Substitutions in a minibinder against an Rrf2 family regulator

The target was an Rrf2 family transcriptional regulator from Thermodesulfatator.

Target sequence: MRISRATDYGVRLVVYLAEKPEQIVPRSEVAREMEIPSEFLAKIAQNLAKAGIIEIKQGRSGGYLLRRDPSELTLLEVVEALEGEICLNVCVGRPEACCLSNRCKVHLVWEAARDGLRKLLQGIPVAKLKFNFKQK

Starting binder: GGGDEDEDDEFYDQMMDILQALDEFEARGGDEEVVRNLIRSPRFQRVLRNKRLVRRAKRALEEEVEHAEGELAEVIRELIRVLQRALNQ

Predicted complex (target, then binder):
């Protein structure tokens, strides 16, 4: 199981903004510093804005502003804003899609694994994911 | 909104389709049919008819390929070649 490129880029965006709380960060700065081609960044930012995680500021002095407190915003929230709800298997996210879901013990294993993954990500505030320049 | 905003929304959706195709390509162990399906898609074909959008997509993929290796890099270069051919027509 691998997170999407879009989620990887979106996590980079949010972590970068978390290092600059209360600042509008230009799109070009994010693209350059996080090595994200700017044309891929636009839709990712729109999805994060729809989730209430960032605000997109228009105009020459515009860019991205983090709308959440980095100590309270979790990695789970960022990932699910971009991936949708983590399910691991279709039968967990849409139990009605599988006619055996109420009887299937394999479904229960996927459900437990999904819950464990979500709990792990929920325990990680974005503030703890800051880049460490001395480890470059 | 306006016509320009609708074109931008479709274009940005196409950019996400490209990222998703690259993810699928790697997940399938380098299945080039994934990339051919992307190119054949109606949205991709509509982008190919607009040279301004083609240039934007090409530039983004040129940046993406700088950080890619092996078969992934070759697939990105194929997409760049498809986009370049559209500019030459």
């Amino acid at each position: 199981m691998r997170i999407s490129r879009a989620t990887d880029y979106g996590v980079r965006l949010v972590v970068y903004l978390a290092e600059k709380p209360e600042q509008i960060v230009p799109r070009s700065e994010v693209a350059r510093e996080m090595e994200i081609p700017s044309e891929f960044l636009a839709k990712i930012a729109q999805n994060l804005a729809k989730a209430g995680i960032i605000e997109i500021k228009q105009g020459r002095s515009g860019g991205y502003l983090l709308r959440r407190d980095p100590s309270e915003l979790t990695l789970l929230e960022v990932v699910e804003a971009l991936e949708g709800e983590i399910c691991l298997n279709v039968c967990v996210g849409r139990p009605e899609a599988c006619c055996l879901s109420n009887r299937c013990k394999v479904h229960l294993v996927w459900e437990a694994a999904r819950d464990g993954l979500r709990k792990l990500l929920q325990g990680i505030p974005v503030a703890k994911l800051k880049f460490n320049f001395k480890q470059k | 909104g306006g016509g320009d905003e609708d074109e931008d929304d479709e274009f940005y959706d196409q950019m996400m389709d490209i990222l998703q195709a690259l993810d699928e390509f790697e997940a399938r162990g380098g299945d080039e049919e994934v990339v051919r399906n992307l190119i054949r898609s109606p949205r991709f074909q509509r982008v190919l008819r607009n040279k301004r959008l083609v240039r934007r997509a090409k530039r983004a993929l040129e940046e993406e390929v700088e950080h890619a290796e092996g078969e992934l890099a070759e697939v990105i270069r194929e997409l760049i070649r498809v986009l370049q051919r559209a500019l030459n027509q």

All structures and binding effects described here were computed, not measured.

The first mutant, E10D with H67L, was predicted to bind worse than the starting binder and was dropped. Position 10 stayed clear of the target. In helix 4, L67 leaned on target E35, which the histidine had only grazed, but binder F11 lost touch with target E39.

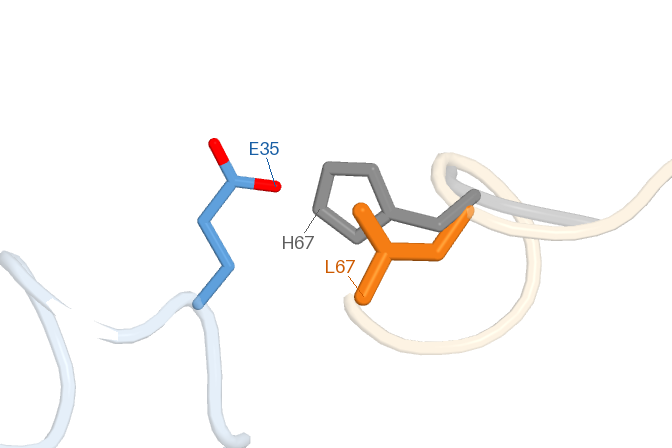
H67L near target E35, with the old side chain gray, the new one orange and target residues blue. These views use one predicted model apiece and draw its polar contacts as dashes; the discussion ignores those that don't recur across predictions.

R56Q was predicted to diminish binding sharply and was discarded. The helix 4 arginine had lain against target E39 in a salt bridge, and the mutant had no reliable binding pose. Glutamine is shorter and neutral, so losing that charge pairing probably contributed.

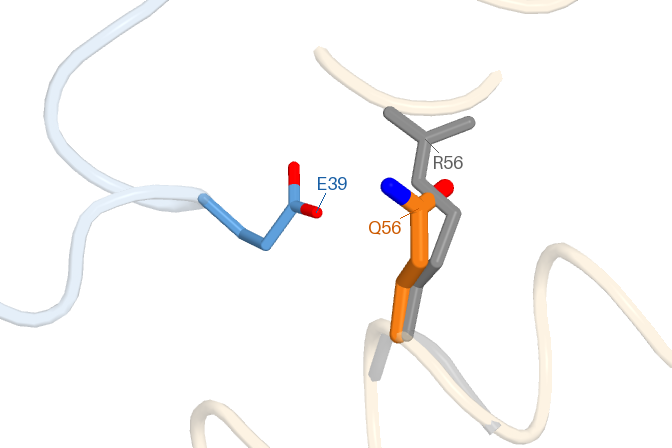
R56Q laid onto the earlier design's pose, beside target E39.

E66R with L72V was expected to enhance affinity and became the working design. Position 66 made no lasting target contact, and position 72 in helix 5 only brushed target R5, before and after. Binder D9 gained a salt bridge to target K43, so any benefit may have been indirect.

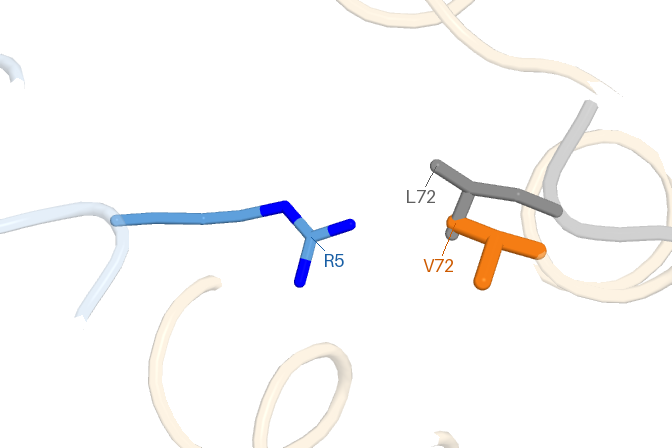
L72V near target R5.

F11Y with E63K was predicted to bind much worse and was not kept. In helix 1, Y11 added a hydrogen bond to its packing on target E39, and binder Y12 also reached that glutamate. However, K63 gave up the helix 4 contact with target P37, and binder D9, L22 and A60 lost target K43, R5 and F40, respectively. These scattered losses may have outweighed the gains.

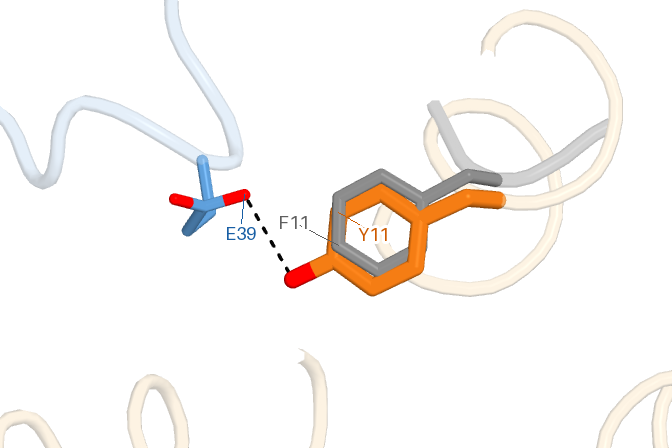
F11Y beside target E39.

The mutant combining L22F and E63W was expected to reduce affinity, so the working design stayed. F22 rested on target R5 as the leucine had, while W63 kept target P37 and reached E35. The contacts did not explain the decline.

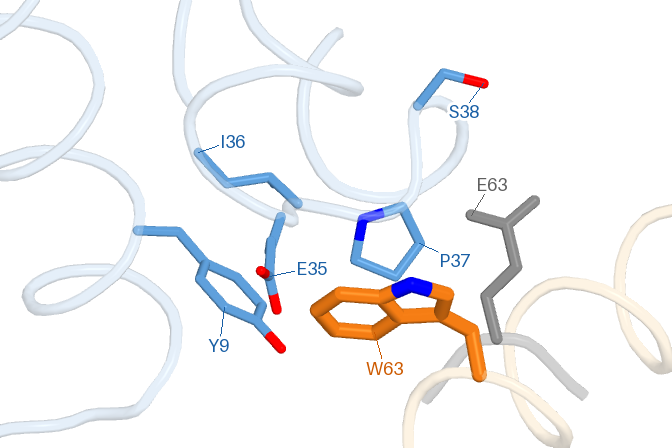
E63W with target Y9, E35, I36, P37 and S38.

L19A with H67R was predicted to diminish binding greatly and was rejected. No dependable pose emerged. L19, in helix 1, had nestled among target R5, A6, Y9 and F40, a largely nonpolar patch that alanine is too small to cover. That seemed the likelier cause, since H67 had only skimmed target E35, but the substitutions were not tested separately.

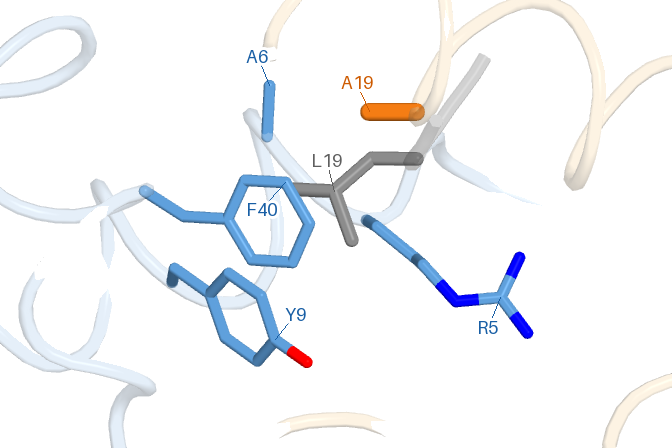
L19A among target R5, A6, Y9 and F40.

D9Q alone was predicted to boost binding and was carried forward. This helix 1 position traded its salt bridge with target K43 for a hydrogen bond to target Q46. The longer, neutral amide can both donate and accept hydrogen bonds, which may have suited a glutamine partner.

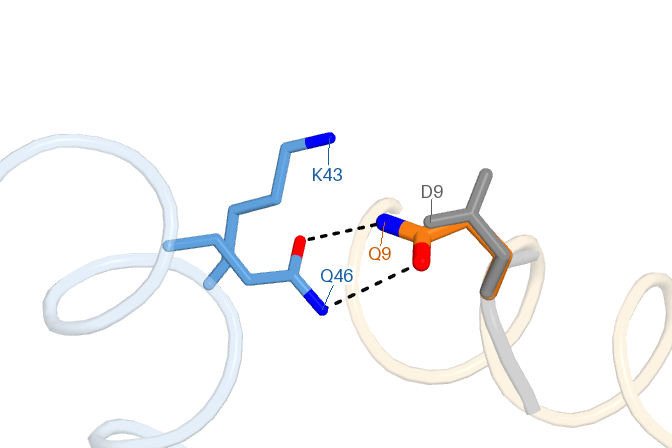
D9Q with target K43 and Q46.

Together, G3T, L48M, E64L and A68E were expected to enhance affinity, and all joined the working design. Positions 3 and 48 stayed off the interface. In helix 4, E64 had touched target F40, hydrogen-bonded to target Y9 and paired with target R5, whereas L64 settled against target P37 and F40. E68, in the following loop, took over the salt bridge to R5. Binder H67 swapped a hydrogen bond to target E35 for contact with P37, while binder M15 and A60 lost target E39 and F40, respectively. Putting leucine against nonpolar rings while retaining the charge pair plausibly helped, though no substitution could be credited alone.

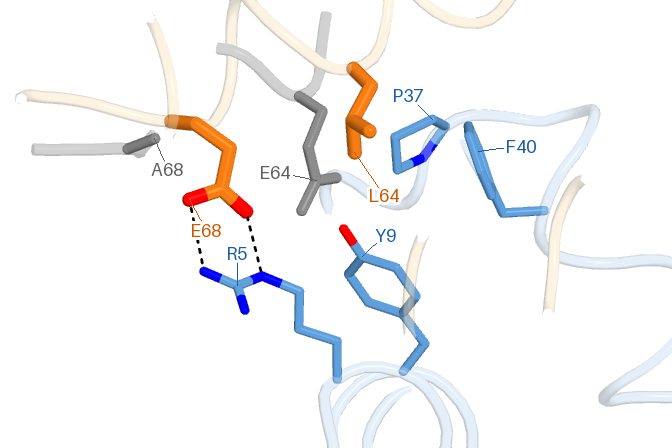
E64L and A68E with target R5, Y9, P37 and F40.

Y12L with M16E, both in helix 1, was predicted to bind better and became the new working design. L12 kept the tyrosine's contact with target A42 and added K43. M16 had touched target F40, K43 and I44, while E16 kept K43 and hydrogen-bonded to target N47. Binder Q9, M15 and I18 also engaged target Q46, E39 and F40, respectively, so the helix may have seated more snugly.

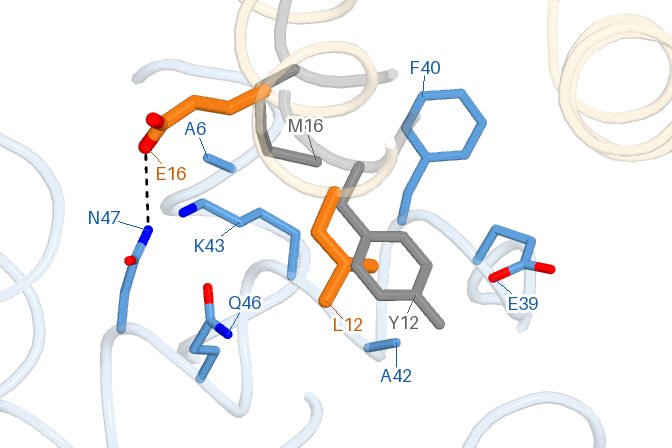
Y12L and M16E with target A6, E39, F40, A42, K43, Q46 and N47.

A large drop in affinity was expected for L12D with R56F, which was set aside. No trustworthy pose was found. Aspartate put a charge where leucine had covered target A42 and K43, and phenylalanine could not replace the arginine's salt bridge to target E39. Either could have been responsible.

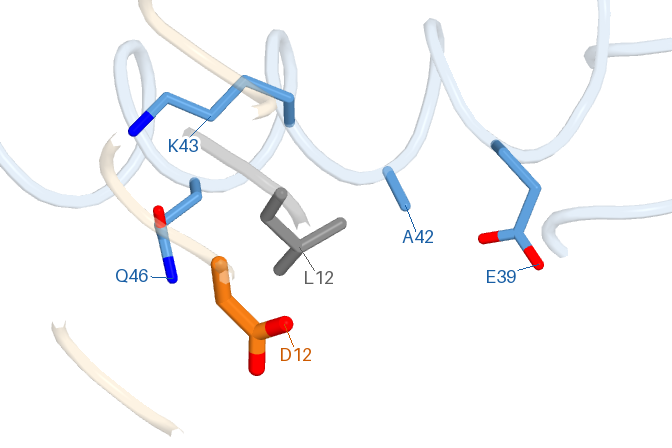
L12D laid onto the earlier design's pose, with target E39, A42, K43 and Q46.

The mutant carrying F11N, D23V, R56K and V72I was predicted to bind far worse and was also dropped. N11 hydrogen-bonded to target E39 in place of packing, K56 preserved the salt bridge there, and I72 still only brushed target R5. In helix 1, V23 kept target S4 but lost the aspartate's salt bridge and hydrogen bond to R5 and its backbone. Binder L19 also came away from target R5, A6 and Y9, which new contacts from binder M15 and A60 apparently could not offset.

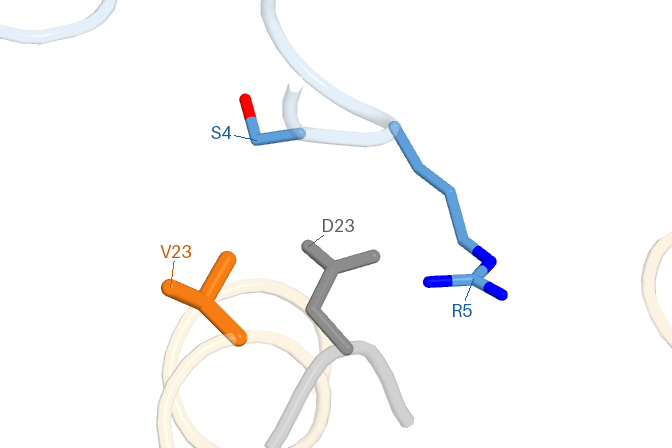
D23V with target S4 and R5.

E26Y with A60I was predicted to diminish binding severely and was not adopted. The mutant had no convincing pose. Tyrosine removed the charge that had linked helix 1 to target R2 and R5, and isoleucine may have crowded the spot where helix 4's small A60 met target E39.

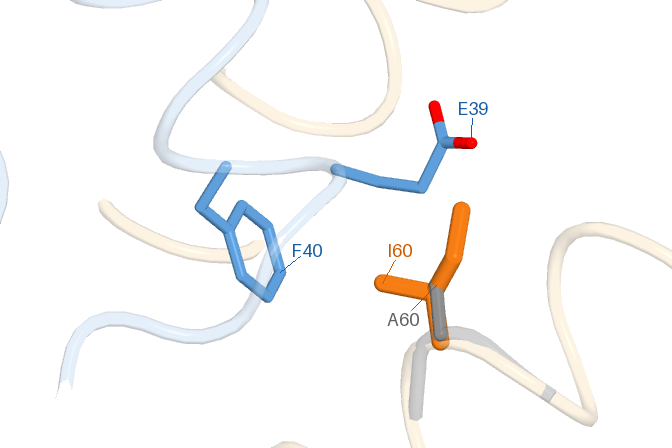
A60I with target E39 and F40.

E26D with E63K was expected to reduce affinity, leaving the working design unchanged. D26 still paired with target R2 and R5. E63 had rested on target P37 and S38 and hydrogen-bonded to the S38 backbone, but K63 instead paired with target E39, which binder R56 released. The lysine may have competed with that arginine, and new contacts from binder L22 and A60 did not appear to compensate.

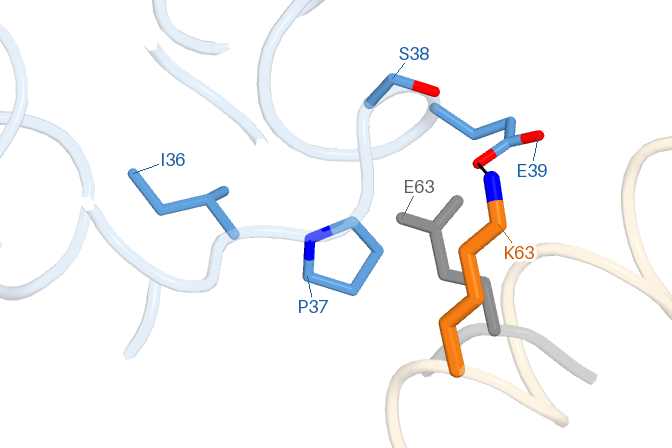
E63K with target I36, P37, S38 and E39.

Q9R with E16W was predicted to bind worse and was passed over. Binder R9 lost the hydrogen bond to target Q46. W16 spread across target A6, K43, I44 and N47 but lacked the glutamate's hydrogen bond to N47. Broader packing seemingly did not make up for those polar contacts.

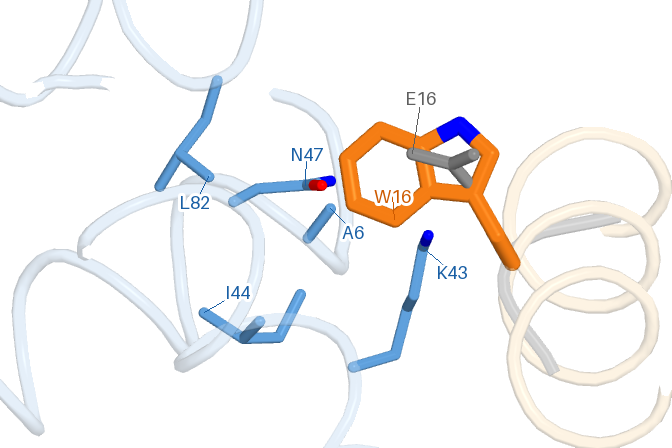
E16W with target A6, K43, I44, N47 and L82.

D23A with E26Y was expected to reduce affinity drastically and was discarded. It yielded no credible pose. The substitutions stripped helix 1 of the acids facing target R2 and R5, probably leaving that basic patch poorly matched.

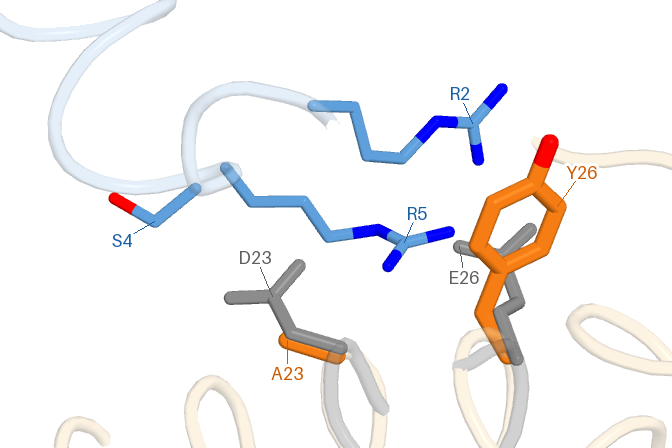
D23A and E26Y laid onto the earlier design's pose, with target R2, S4 and R5.

Combining L12F, A60I, L61I and E68P was predicted to diminish binding greatly, and none was kept. Without a reliable pose, the cause was uncertain. F12 added bulk by target A42 and K43, I60 did so by target E39, and P68 removed a salt bridge to target R5. Binder L61 had only grazed target F40.

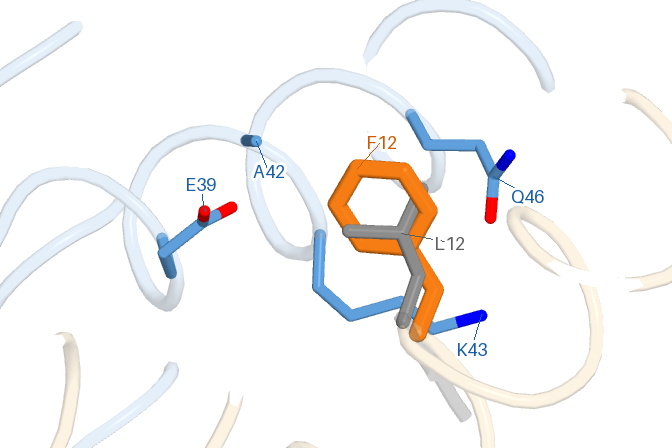
L12F laid onto the earlier design's pose, with target E39, A42, K43 and Q46.

L12S with M15D was predicted to bind much worse and was rejected. It too lacked a dependable pose. Serine offered little to cover target A42 and K43, while aspartate replaced a methionine lying on target E39 and F40, probably bringing like charges together.

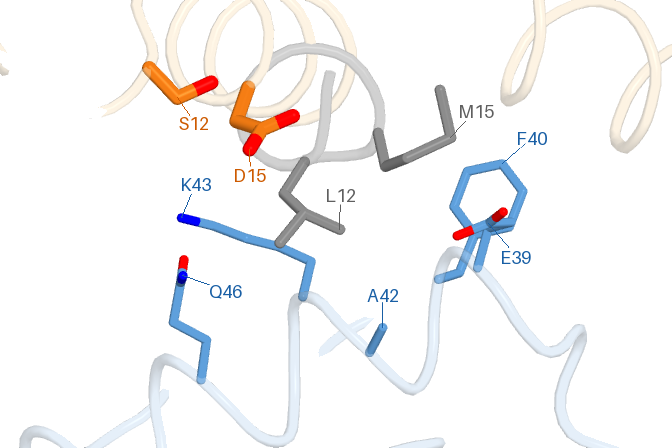
L12S and M15D laid onto the earlier design's pose, with target E39, F40, A42, K43 and Q46.

The best design overall carried G3T, D9Q, Y12L, M16E, L48M, E64L, E66R, A68E and L72V. It was predicted to bind far better than the starting binder, with a confidently modelled interface.

Final sequence: GGTDEDEDQEFLDQMEDILQALDEFEARGGDEEVVRNLIRSPRFQRVMRNKRLVRRAKRALEELVRHEEGEVAEVIRELIRVLQRALNQ

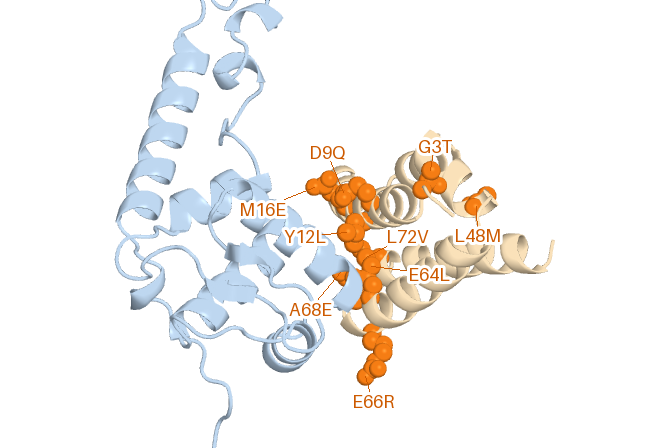
The final complex, with the target pale blue, the binder pale orange and side chains that differ from the start as orange spheres.

For this target, the predictions favored a nonpolar center on helices 1 and 4, with binder M15, I18, L19 and L64 around target F40, L19 also reaching target A6 and Y9, and L12 over target A42 and K43. Around it they favored matched charges: binder D23, E26 and E68 at target R5, E26 also at R2, D13 at K43, and R56 at E39. Hydrogen bonds from binder Q9, E16 and E63 to target Q46, N47 and the S38 backbone completed the rim.

The predictions argued against shrinking binder L19, making positions 12 and 15 polar, enlarging A60, removing the acids at 23 and 26, or replacing R56 or E63. Only D9Q and R56Q were tested alone, so the other preferences were inferred from combined substitutions.